The target was ribosome-recycling factor from a bacterial candidate phylum, and the binder was a minibinder of 68 residues.

Target sequence: MDLKDFQLSLDKCIEHLLNDMSQIHTGRATPELIEEVKVNAYGAVSPMKALANISISDAKSLLVQPWDKSILEAIEKGINASNLGFLPSIEGEYVRVKIPDLTEERRKEFVRIMKERVEACRVSIRNVRQEFMQETDMMIESGMSEDEGKRSKEEAEKMVKAANEKVEEMREKKESELMTV

Starting design: RLRELQFEYKGALIILAIIIAKYNELVAAGNPANAKLIKKAAEAEEAQLEVLDELMRQIERAEREEGQ

Predicted starting complex, target first:
């Protein structure tokens, strides 16, 4: 086994963690949250993005400006029917959509889930390291020089340290995002 | 079934006409502040054309099933 394959195995562990963390949303307002909400207007069902301009008002709210103000109630009804927990209100010719804050309990739960996924990643890195060390020992017994084996193990330890530092950086960043209102 | 789809298609055409009318209104006003909104209206038109395409596929399927 070469160190290039070892690095690829470590990268896969980190990539899996990255995917896991992307599934933990932070509750900030973005137009993507409601663009695909289905709205029944004029007897047809269309996505919100076809019926309105969607803009960000602030970190926790969106403004929906329909091309035709006569469908404001249809838009409000569509958002409520989506069961996404968003709070629409008609304000003149706009619908304001408030994105509720995460409760302290929900935020703590997401932090706990995130930390569980970080620990699973650290375990996977440890397993990849163990397999590499054992395989290197077998190669030494089969004829690889002891000096070459030691150099391989030392480089692998540096690579594991770098991987664990990356994992810790990812944990700190995600925790900060979840703790920010 | 076919009649319900045809009715929905007519409603989807009304929505498309509204988007196009709004686009034309914004262009005719000639106000450079509307450039971003004009782009959004064009994107909305594209999204509604996809709705119409899907409804047409469903109508064609329903016509084949009635013709059998």
């Amino acid at each position: 086994m070469d160190l290039k394959d070892f690095q690829l195995s470590l990268d896969k562990c980190i990539e899996h963690l990255l995917n896991d963390m992307s599934q933990i949303h932070t509750g900030r307002a973005t137009p993507e949250l409601i663009e695909e909400v289905k709205v029944n207007a004029y007897g047809a069902v269309s996505p919100m993005k076809a019926l309105a301009n969607i803009s960000i008002s602030d970190a926790k709210s969106l403004l929906v400006q329909p091309w035709d103000k006569s469908i404001l109630e249809a838009i409000e009804k569509g958002i409520n029917a989506s069961n996404l927990g968003f709070l629409p209100s008609i304000e003149g010719e706009y619908v304001r959509v408030k994105i509720p804050d995460l409760t302290e309990e929900r935020r703590k739960e997401f932090v706990r889930i995130m930390k569980e996924r970080v620990e699973a990643c650290r375990v996977s890195i440890r397993n990849v390291r163990q397999e590499f060390m054992q395989e290197t020992d077998m190669m030494i017994e089969s004829g690889m020089s002891e000096d070459e084996g030691k150099r391989s193990k030392e480089e692998a330890e540096k690579m594991v340290k770098a991987a664990n530092e990356k994992v810790e950086e990812m944990r700190e960043k995600k925790e900060s995002e979840l703790m920010t209102v | 079934r076919l009649r319900e789809l045809q009715f929905e298609y007519k409603g989807a055409l009304i929505i498309l006409a509204i988007i196009i009318a709004k686009y034309n209104e914004l262009v005719a006003a000639g106000n450079p502040a509307n450039a971003k909104l004009i782009k959004k209206a064009a994107e909305a038109e594209e999204a509604q054309l996809e709705v119409l395409d899907e409804l047409m596929r469903q109508i064609e399927r329903a016509e084949r099933e009635e013709g059998q």

Structures and binding effects alike were computed, not measured, and any of them may be mistaken.

The first step was p.Ile18Leu/p.Lys40Arg. Ile18, on the binder's first helix, lay against the target's Tyr42, Trp67 and Asp68, while Lys40, on the second helix, only grazed Asn53 and Trp67. Once the p.Ile18Leu/p.Lys40Arg variant was adopted, the binder was predicted to bind the target more loosely, and the starting sequence remained the working design. Leu18 kept Tyr42 and Asp68 but lost Trp67, and Arg40 touched the target as lightly as the lysine had. The lost aromatic contact may have contributed, though the two swaps were not separated.

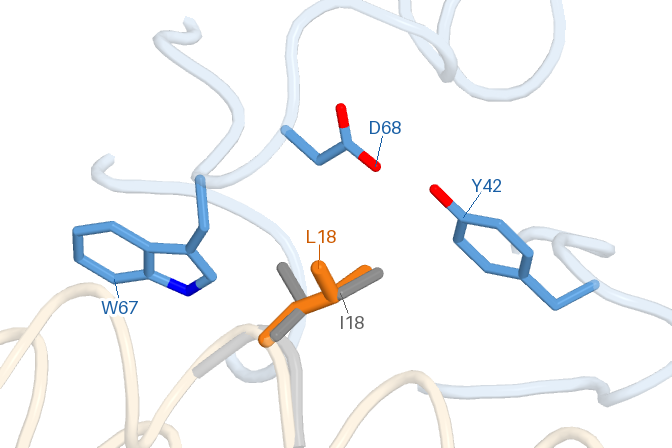
Close-up of p.Ile18Leu with the target's Tyr42, Trp67 and Asp68; the old side chain is gray, the new one orange and the target's residues blue. Throughout, dashed lines are the polar contacts of just the one model drawn; some don't hold up in repeat predictions, and the text doesn't count them.

The next step was p.Phe7Tyr/p.Ile18Leu/p.Leu37Ile. Phe7 lightly touched the target's Gly43, Ile18 made the contacts already described, and Leu37, on the second helix, lay against Asn53 and Trp67. The affinity of this variant probably sank far below the running best, and the swaps were dropped. The model gave no trustworthy placement for the new side chains, so their contacts cannot be read. Leucine and isoleucine are equally greasy and differ only in where they branch, so any effect at 18 or 37 would presumably be one of shape.

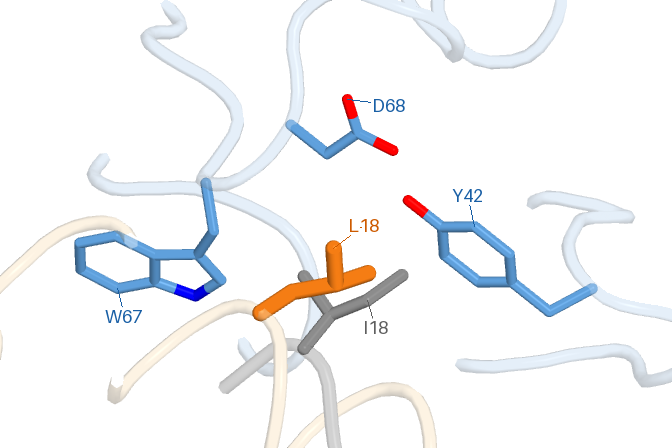
Close-up of p.Ile18Leu, tried with two other swaps, beside the target's Tyr42, Trp67 and Asp68.

The step after that was p.Ile15Val/p.Lys40Ile. Ile15, on the first helix, touched the target's Tyr42 and Leu51; Lys40 still only grazed Asn53 and Trp67. The variant was thought to leave the binder less able to bind the target, and the working design stood. Val15 held both of its contacts, and Ile40 settled more firmly on Asn53 and Trp67. Elsewhere, however, Ile18 lost Trp67 and Ala47 lost the target's Ala50, while Ile19 gained Ala50. Valine is smaller than isoleucine, and the slimmer side chain may have loosened the packing around it.

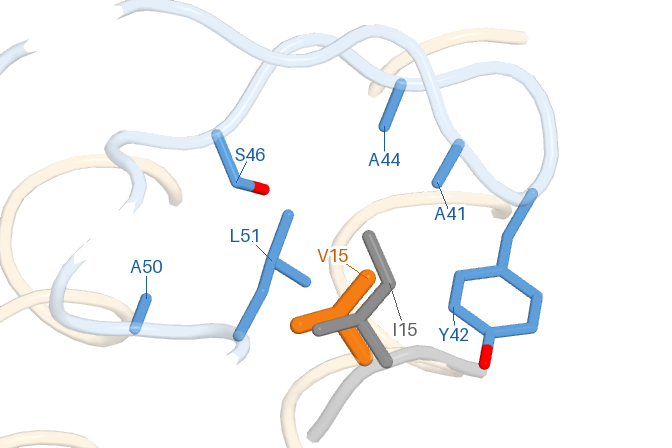
Close-up of p.Ile15Val with the target's Ala41, Tyr42, Ala44, Ser46, Ala50 and Leu51.

The following step was p.Gly11Val/p.Ile19Val/p.Leu37Val. Gly11 and Ile19, both on the first helix, made only light contacts, the former with the target's Tyr42 and Ala44, the latter with Ala50 and Trp67. Leu37 lay against Asn53 and Trp67. Under these swaps, the interface was predicted to become much weaker, and none was kept. Val11 pressed on the target's Ala44 and Val19 on Trp67, but Val37 merely brushed its old partners. Binder residues Glu8, Ala44 and Ala47 each lost a contact as well. The added bulk at 11 and the reduced reach at 37 may both have mattered.

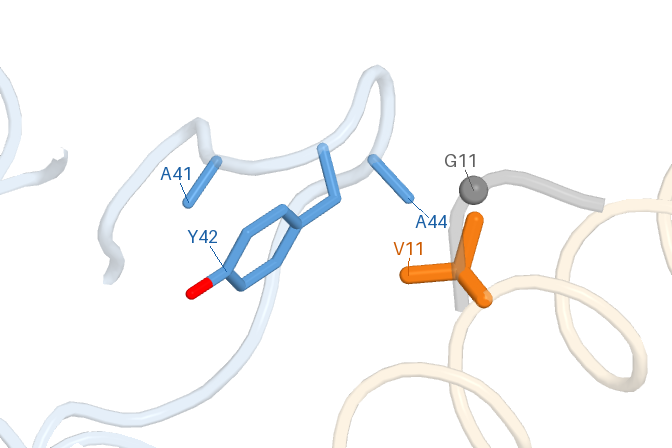
Close-up of p.Gly11Val with the target's Ala41, Tyr42 and Ala44.

Then came p.Glu8Gln/p.Lys40Arg/p.Asp53Glu. Glu8, on the first helix, rested on the target's Ala44; Lys40 grazed Asn53 and Trp67; Asp53, on the second helix, had no steady contact with the target. Once this variant was adopted, the binder was predicted to bind the target more tightly, and all three swaps entered the working design. Gln8 touched Gly43 and Ala44 only lightly, Arg40 behaved like the lysine, Glu53 stayed clear of the target, and Ile15 gained the target's Ala41. These small changes in contact do not explain the gain, nor show which swap mattered.

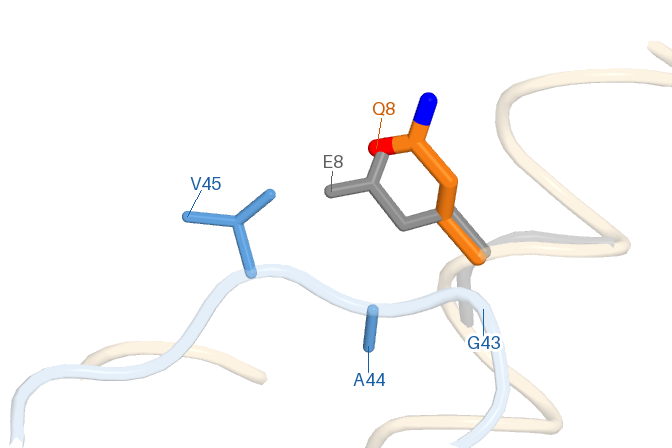
Close-up of p.Glu8Gln with the target's Gly43, Ala44 and Val45.

The next step, p.Arg40Phe/p.Ala44Tyr, put two aromatic rings on the second helix. Arg40 grazed the target's Asn53 and Trp67, and the binder's Ala44 sat against Ala50 and Trp67. The variant's affinity probably sank far below the running best, and the working design was unchanged. Neither ring was placed with confidence. Tyrosine is far larger than alanine, so crowding at position 44 is a plausible cause, although Phe40 may have contributed.

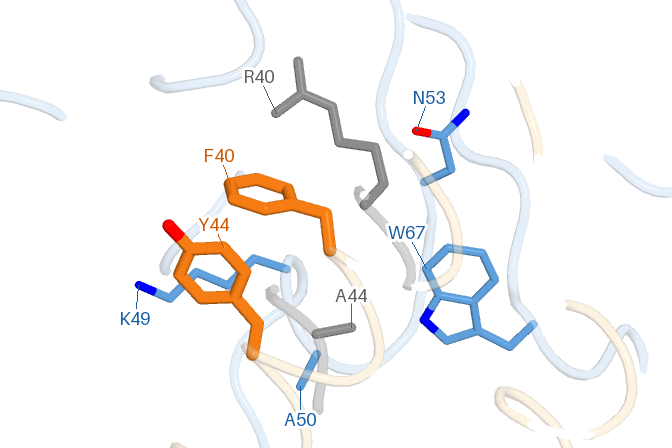
Close-up of p.Ala44Tyr and p.Arg40Phe, laid onto the earlier design's pose, with the target's Lys49, Ala50, Asn53 and Trp67.

The step that followed was p.Arg1Asp/p.Ile18Leu. Arg1, in the loop at the start of the chain, had no steady contact with the target, and Ile18 again lay on Tyr42, Trp67 and Asp68. The variant was thought to leave the binder better able to bind the target, and both swaps were carried forward. Leu18 held Tyr42 and Asp68, gave up Trp67 and gained Ile71, while Ile15 lost Tyr42. The new greasy contact with Ile71 may have helped, but Asp1 was not tested apart.

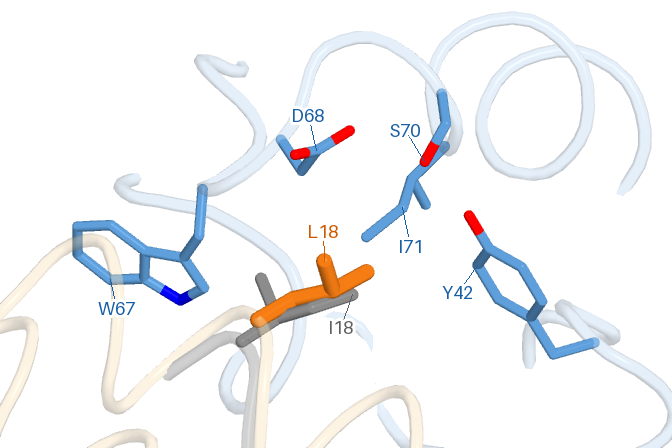
Close-up of p.Ile18Leu with the target's Tyr42, Trp67, Asp68, Ser70 and Ile71.

Next was p.Ile14Glu/p.Ala41Leu/p.Gln48Tyr. Ile14, on the first helix, lay on the target's Tyr42; on the second helix, the binder's Ala41 lay on Trp67 and Gln48 hydrogen-bonded to Ser46. Under these swaps, the interface was predicted to become much weaker, and they were discarded. No dependable pose emerged for any of the three. Glu14 would have put a charge where a greasy side chain had been, which is one possible reason among several.

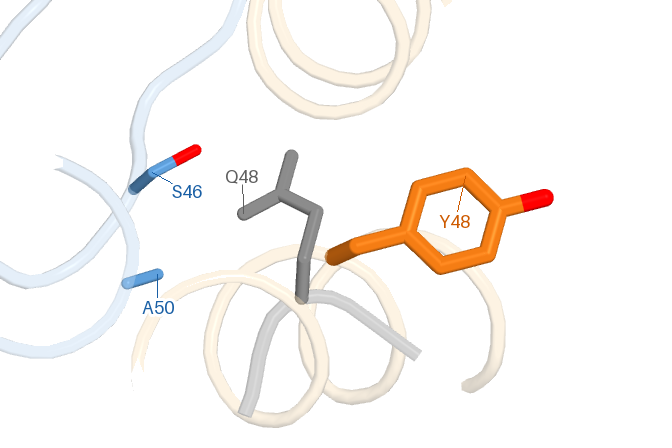
Close-up of p.Gln48Tyr, laid onto the earlier design's pose, with the target's Ser46 and Ala50.

The next step was p.Ile14Thr/p.Ala47Val. Ile14 lay on the target's Tyr42, and Ala47, on the second helix, on Lys49 and Ala50. Once the variant was adopted, the binder was predicted to bind the target more tightly, and both swaps joined the working design. Thr14 kept Tyr42, and Val47 reached Pro47 in addition to Lys49 and Ala50. The larger nonpolar surface of valine probably suited this patch, though the share due to Thr14 is unknown.

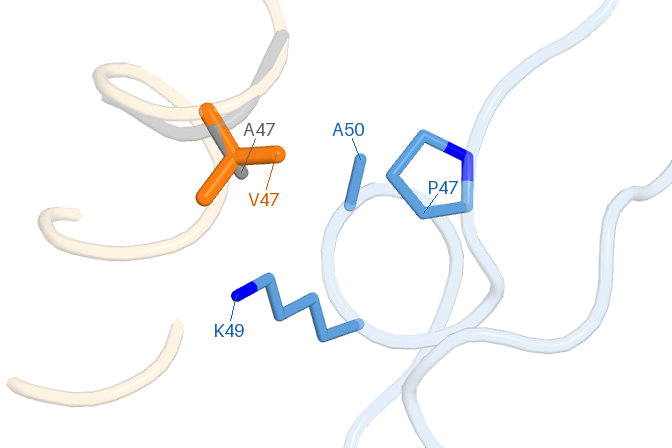
Close-up of p.Ala47Val with the target's Pro47, Lys49 and Ala50.

Three residues that now all leaned on the target's Trp67 were altered next, in p.Ile19Leu/p.Lys22Met/p.Arg40Tyr. The affinity of this variant probably sank far below the running best, and the working design was retained. The model could not place the new side chains with confidence. Two positive charges were lost beside an electron-rich aromatic ring, which may have cost binding, but the three swaps cannot be told apart.

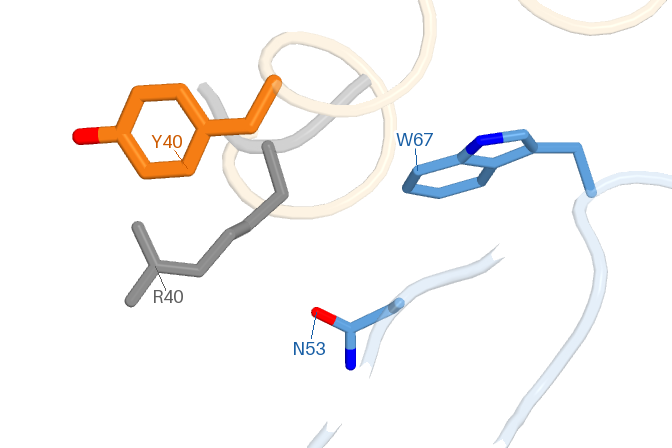
Close-up of p.Arg40Tyr, laid onto the earlier design's pose, with the target's Asn53 and Trp67.

The step p.Thr14Asp/p.Ile19Val/p.Leu37Met began from Thr14 on the target's Tyr42, Ile19 on Trp67, and Leu37 on Asn53 and Trp67. The variant was thought to leave the binder far less able to bind the target, and it was rejected. Yet Asp14, Val19 and Met37 all kept the contacts of the residues they replaced, so the contacts do not explain the loss.

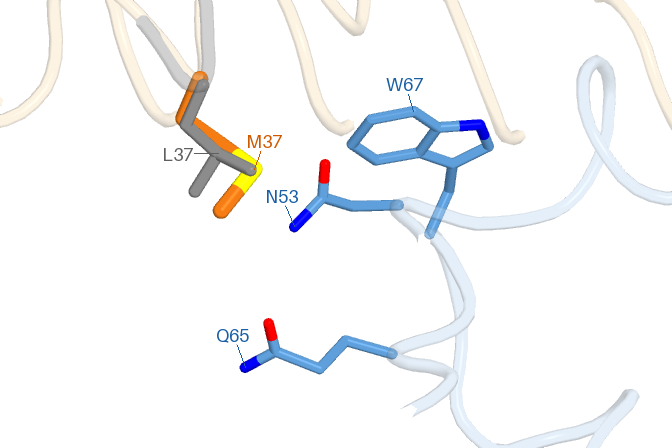
Close-up of p.Leu37Met with the target's Asn53, Gln65 and Trp67.

The next step was p.Gln8His/p.Ile19Lys. Gln8 lightly touched the target's Gly43 and Ala44, and Ile19 lay on Trp67. Under these swaps, the interface was predicted to become much weaker, and the working design stayed as it was. Neither new side chain had a reliable pose. Lys19 would have replaced a greasy contact with a charged one, a likely but unproven cause.

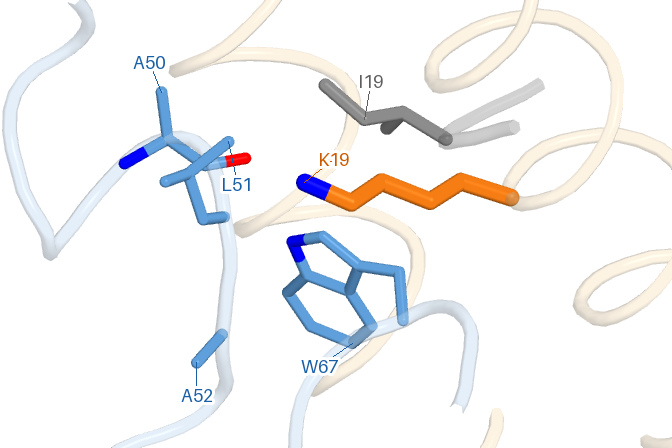
Close-up of p.Ile19Lys, laid onto the earlier design's pose, with the target's Ala50, Leu51, Ala52 and Trp67.

Position 8 changed again in p.Gln8Arg/p.Ala12Val/p.Ala44Phe. Gln8 grazed the target's Gly43 and Ala44, Ala12 on the same helix grazed Ala44, and the binder's own Ala44 lay on Ala50 and Trp67. Once this variant was adopted, the binder was predicted to bind the target much more loosely, and the swaps were left out. Their poses were too uncertain to interpret. Phe44, like the tyrosine tried there earlier, was probably too large for the space.

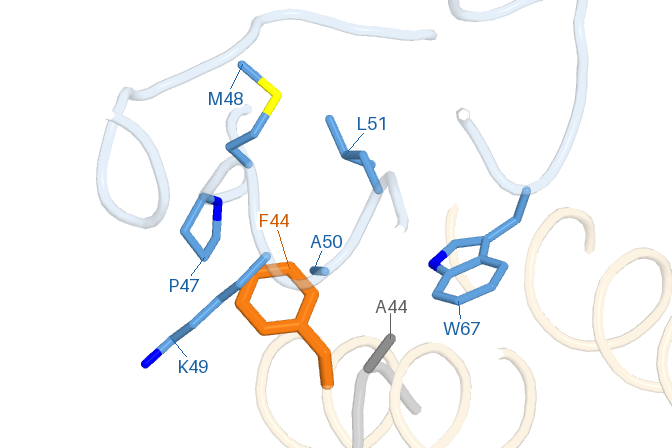
Close-up of p.Ala44Phe, laid onto the earlier design's pose, with the target's Pro47, Met48, Lys49, Ala50, Leu51 and Trp67.

The step p.Arg40Lys/p.Met56Arg/p.Gly67Asn followed. Arg40 lay on the target's Trp67, whereas Met56 and Gly67, farther along the second helix, had no steady contact with the target. The variant's affinity probably stayed level with the running best, and the swaps were not taken up. Lys40 kept Trp67, and the other two positions remained clear of the target. Lysine and arginine share a positive charge, which may be why one could stand in for the other.

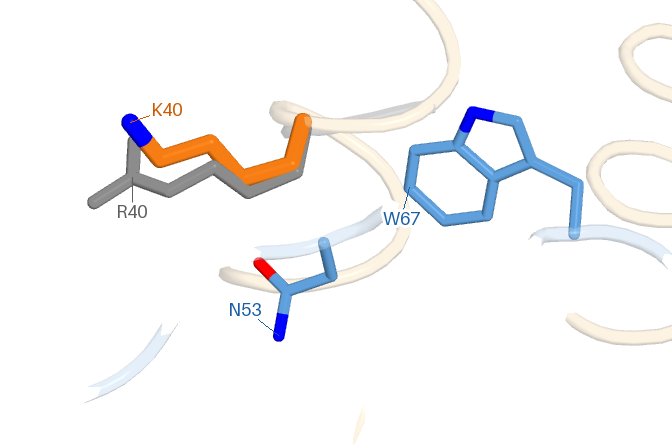
Close-up of p.Arg40Lys, tried with p.Met56Arg and p.Gly67Asn, beside the target's Asn53 and Trp67.

The step p.Gln8Glu/p.Arg40Lys returned both positions to their starting residues. Gln8 grazed the target's Gly43 and Ala44, and Arg40 lay on Trp67. The variant was thought to leave the binder just as able to bind the target, and the working design was kept. Glu8 rested on Ala44 and Lys40 on Trp67, so the contacts were largely preserved.

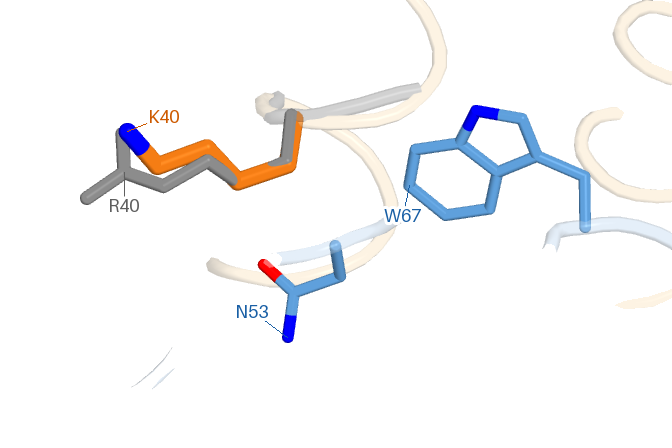
Close-up of p.Arg40Lys, tried with p.Gln8Glu, beside the target's Asn53 and Trp67.

The best design overall was therefore the one reached with p.Ile14Thr/p.Ala47Val, which was predicted to bind far better than the starting design.

Final design: DLRELQFQYKGALTILALIIAKYNELVAAGNPANAKLIKRAAEAEEVQLEVLEELMRQIERAEREEGQ

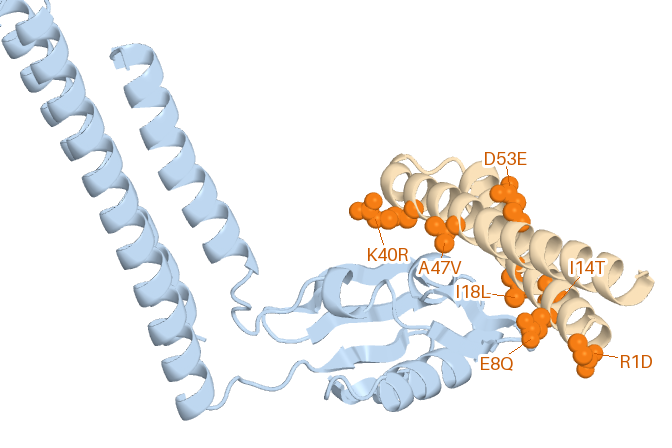
The whole final complex, with the target pale blue, the binder pale orange and the side chains that differ from the start shown as orange spheres.

The predictions favored a binder that gripped the target's Trp67 from both helices. Ile19 and Leu37 supplied greasy contacts there, and every replacement tried at either position fell in a losing set, even conservative ones. Position 40 seemed to want a long, positively charged side chain, lysine or arginine; isoleucine, phenylalanine and tyrosine appeared only in losing sets. The binder's Ala44 seemed to need to stay small, since both aromatic replacements accompanied large predicted losses.

Around the target's Tyr42, threonine at 14 was compatible with a gain, whereas the two acids tried there came with large losses. Leucine at 18 depended on its context, losing in two sets and winning in one. Valine at 47 suited the patch formed by Pro47, Lys49 and Ala50, and Gln48, which hydrogen-bonded to Ser46, was best left alone on the little evidence available. At position 8, glutamine and glutamate looked interchangeable, while histidine and arginine appeared only in losing sets. What the predictions disfavored was bulk at tight positions and charge in place of greasy contacts. Because the swaps were always made in groups, each of these lessons remains an inference.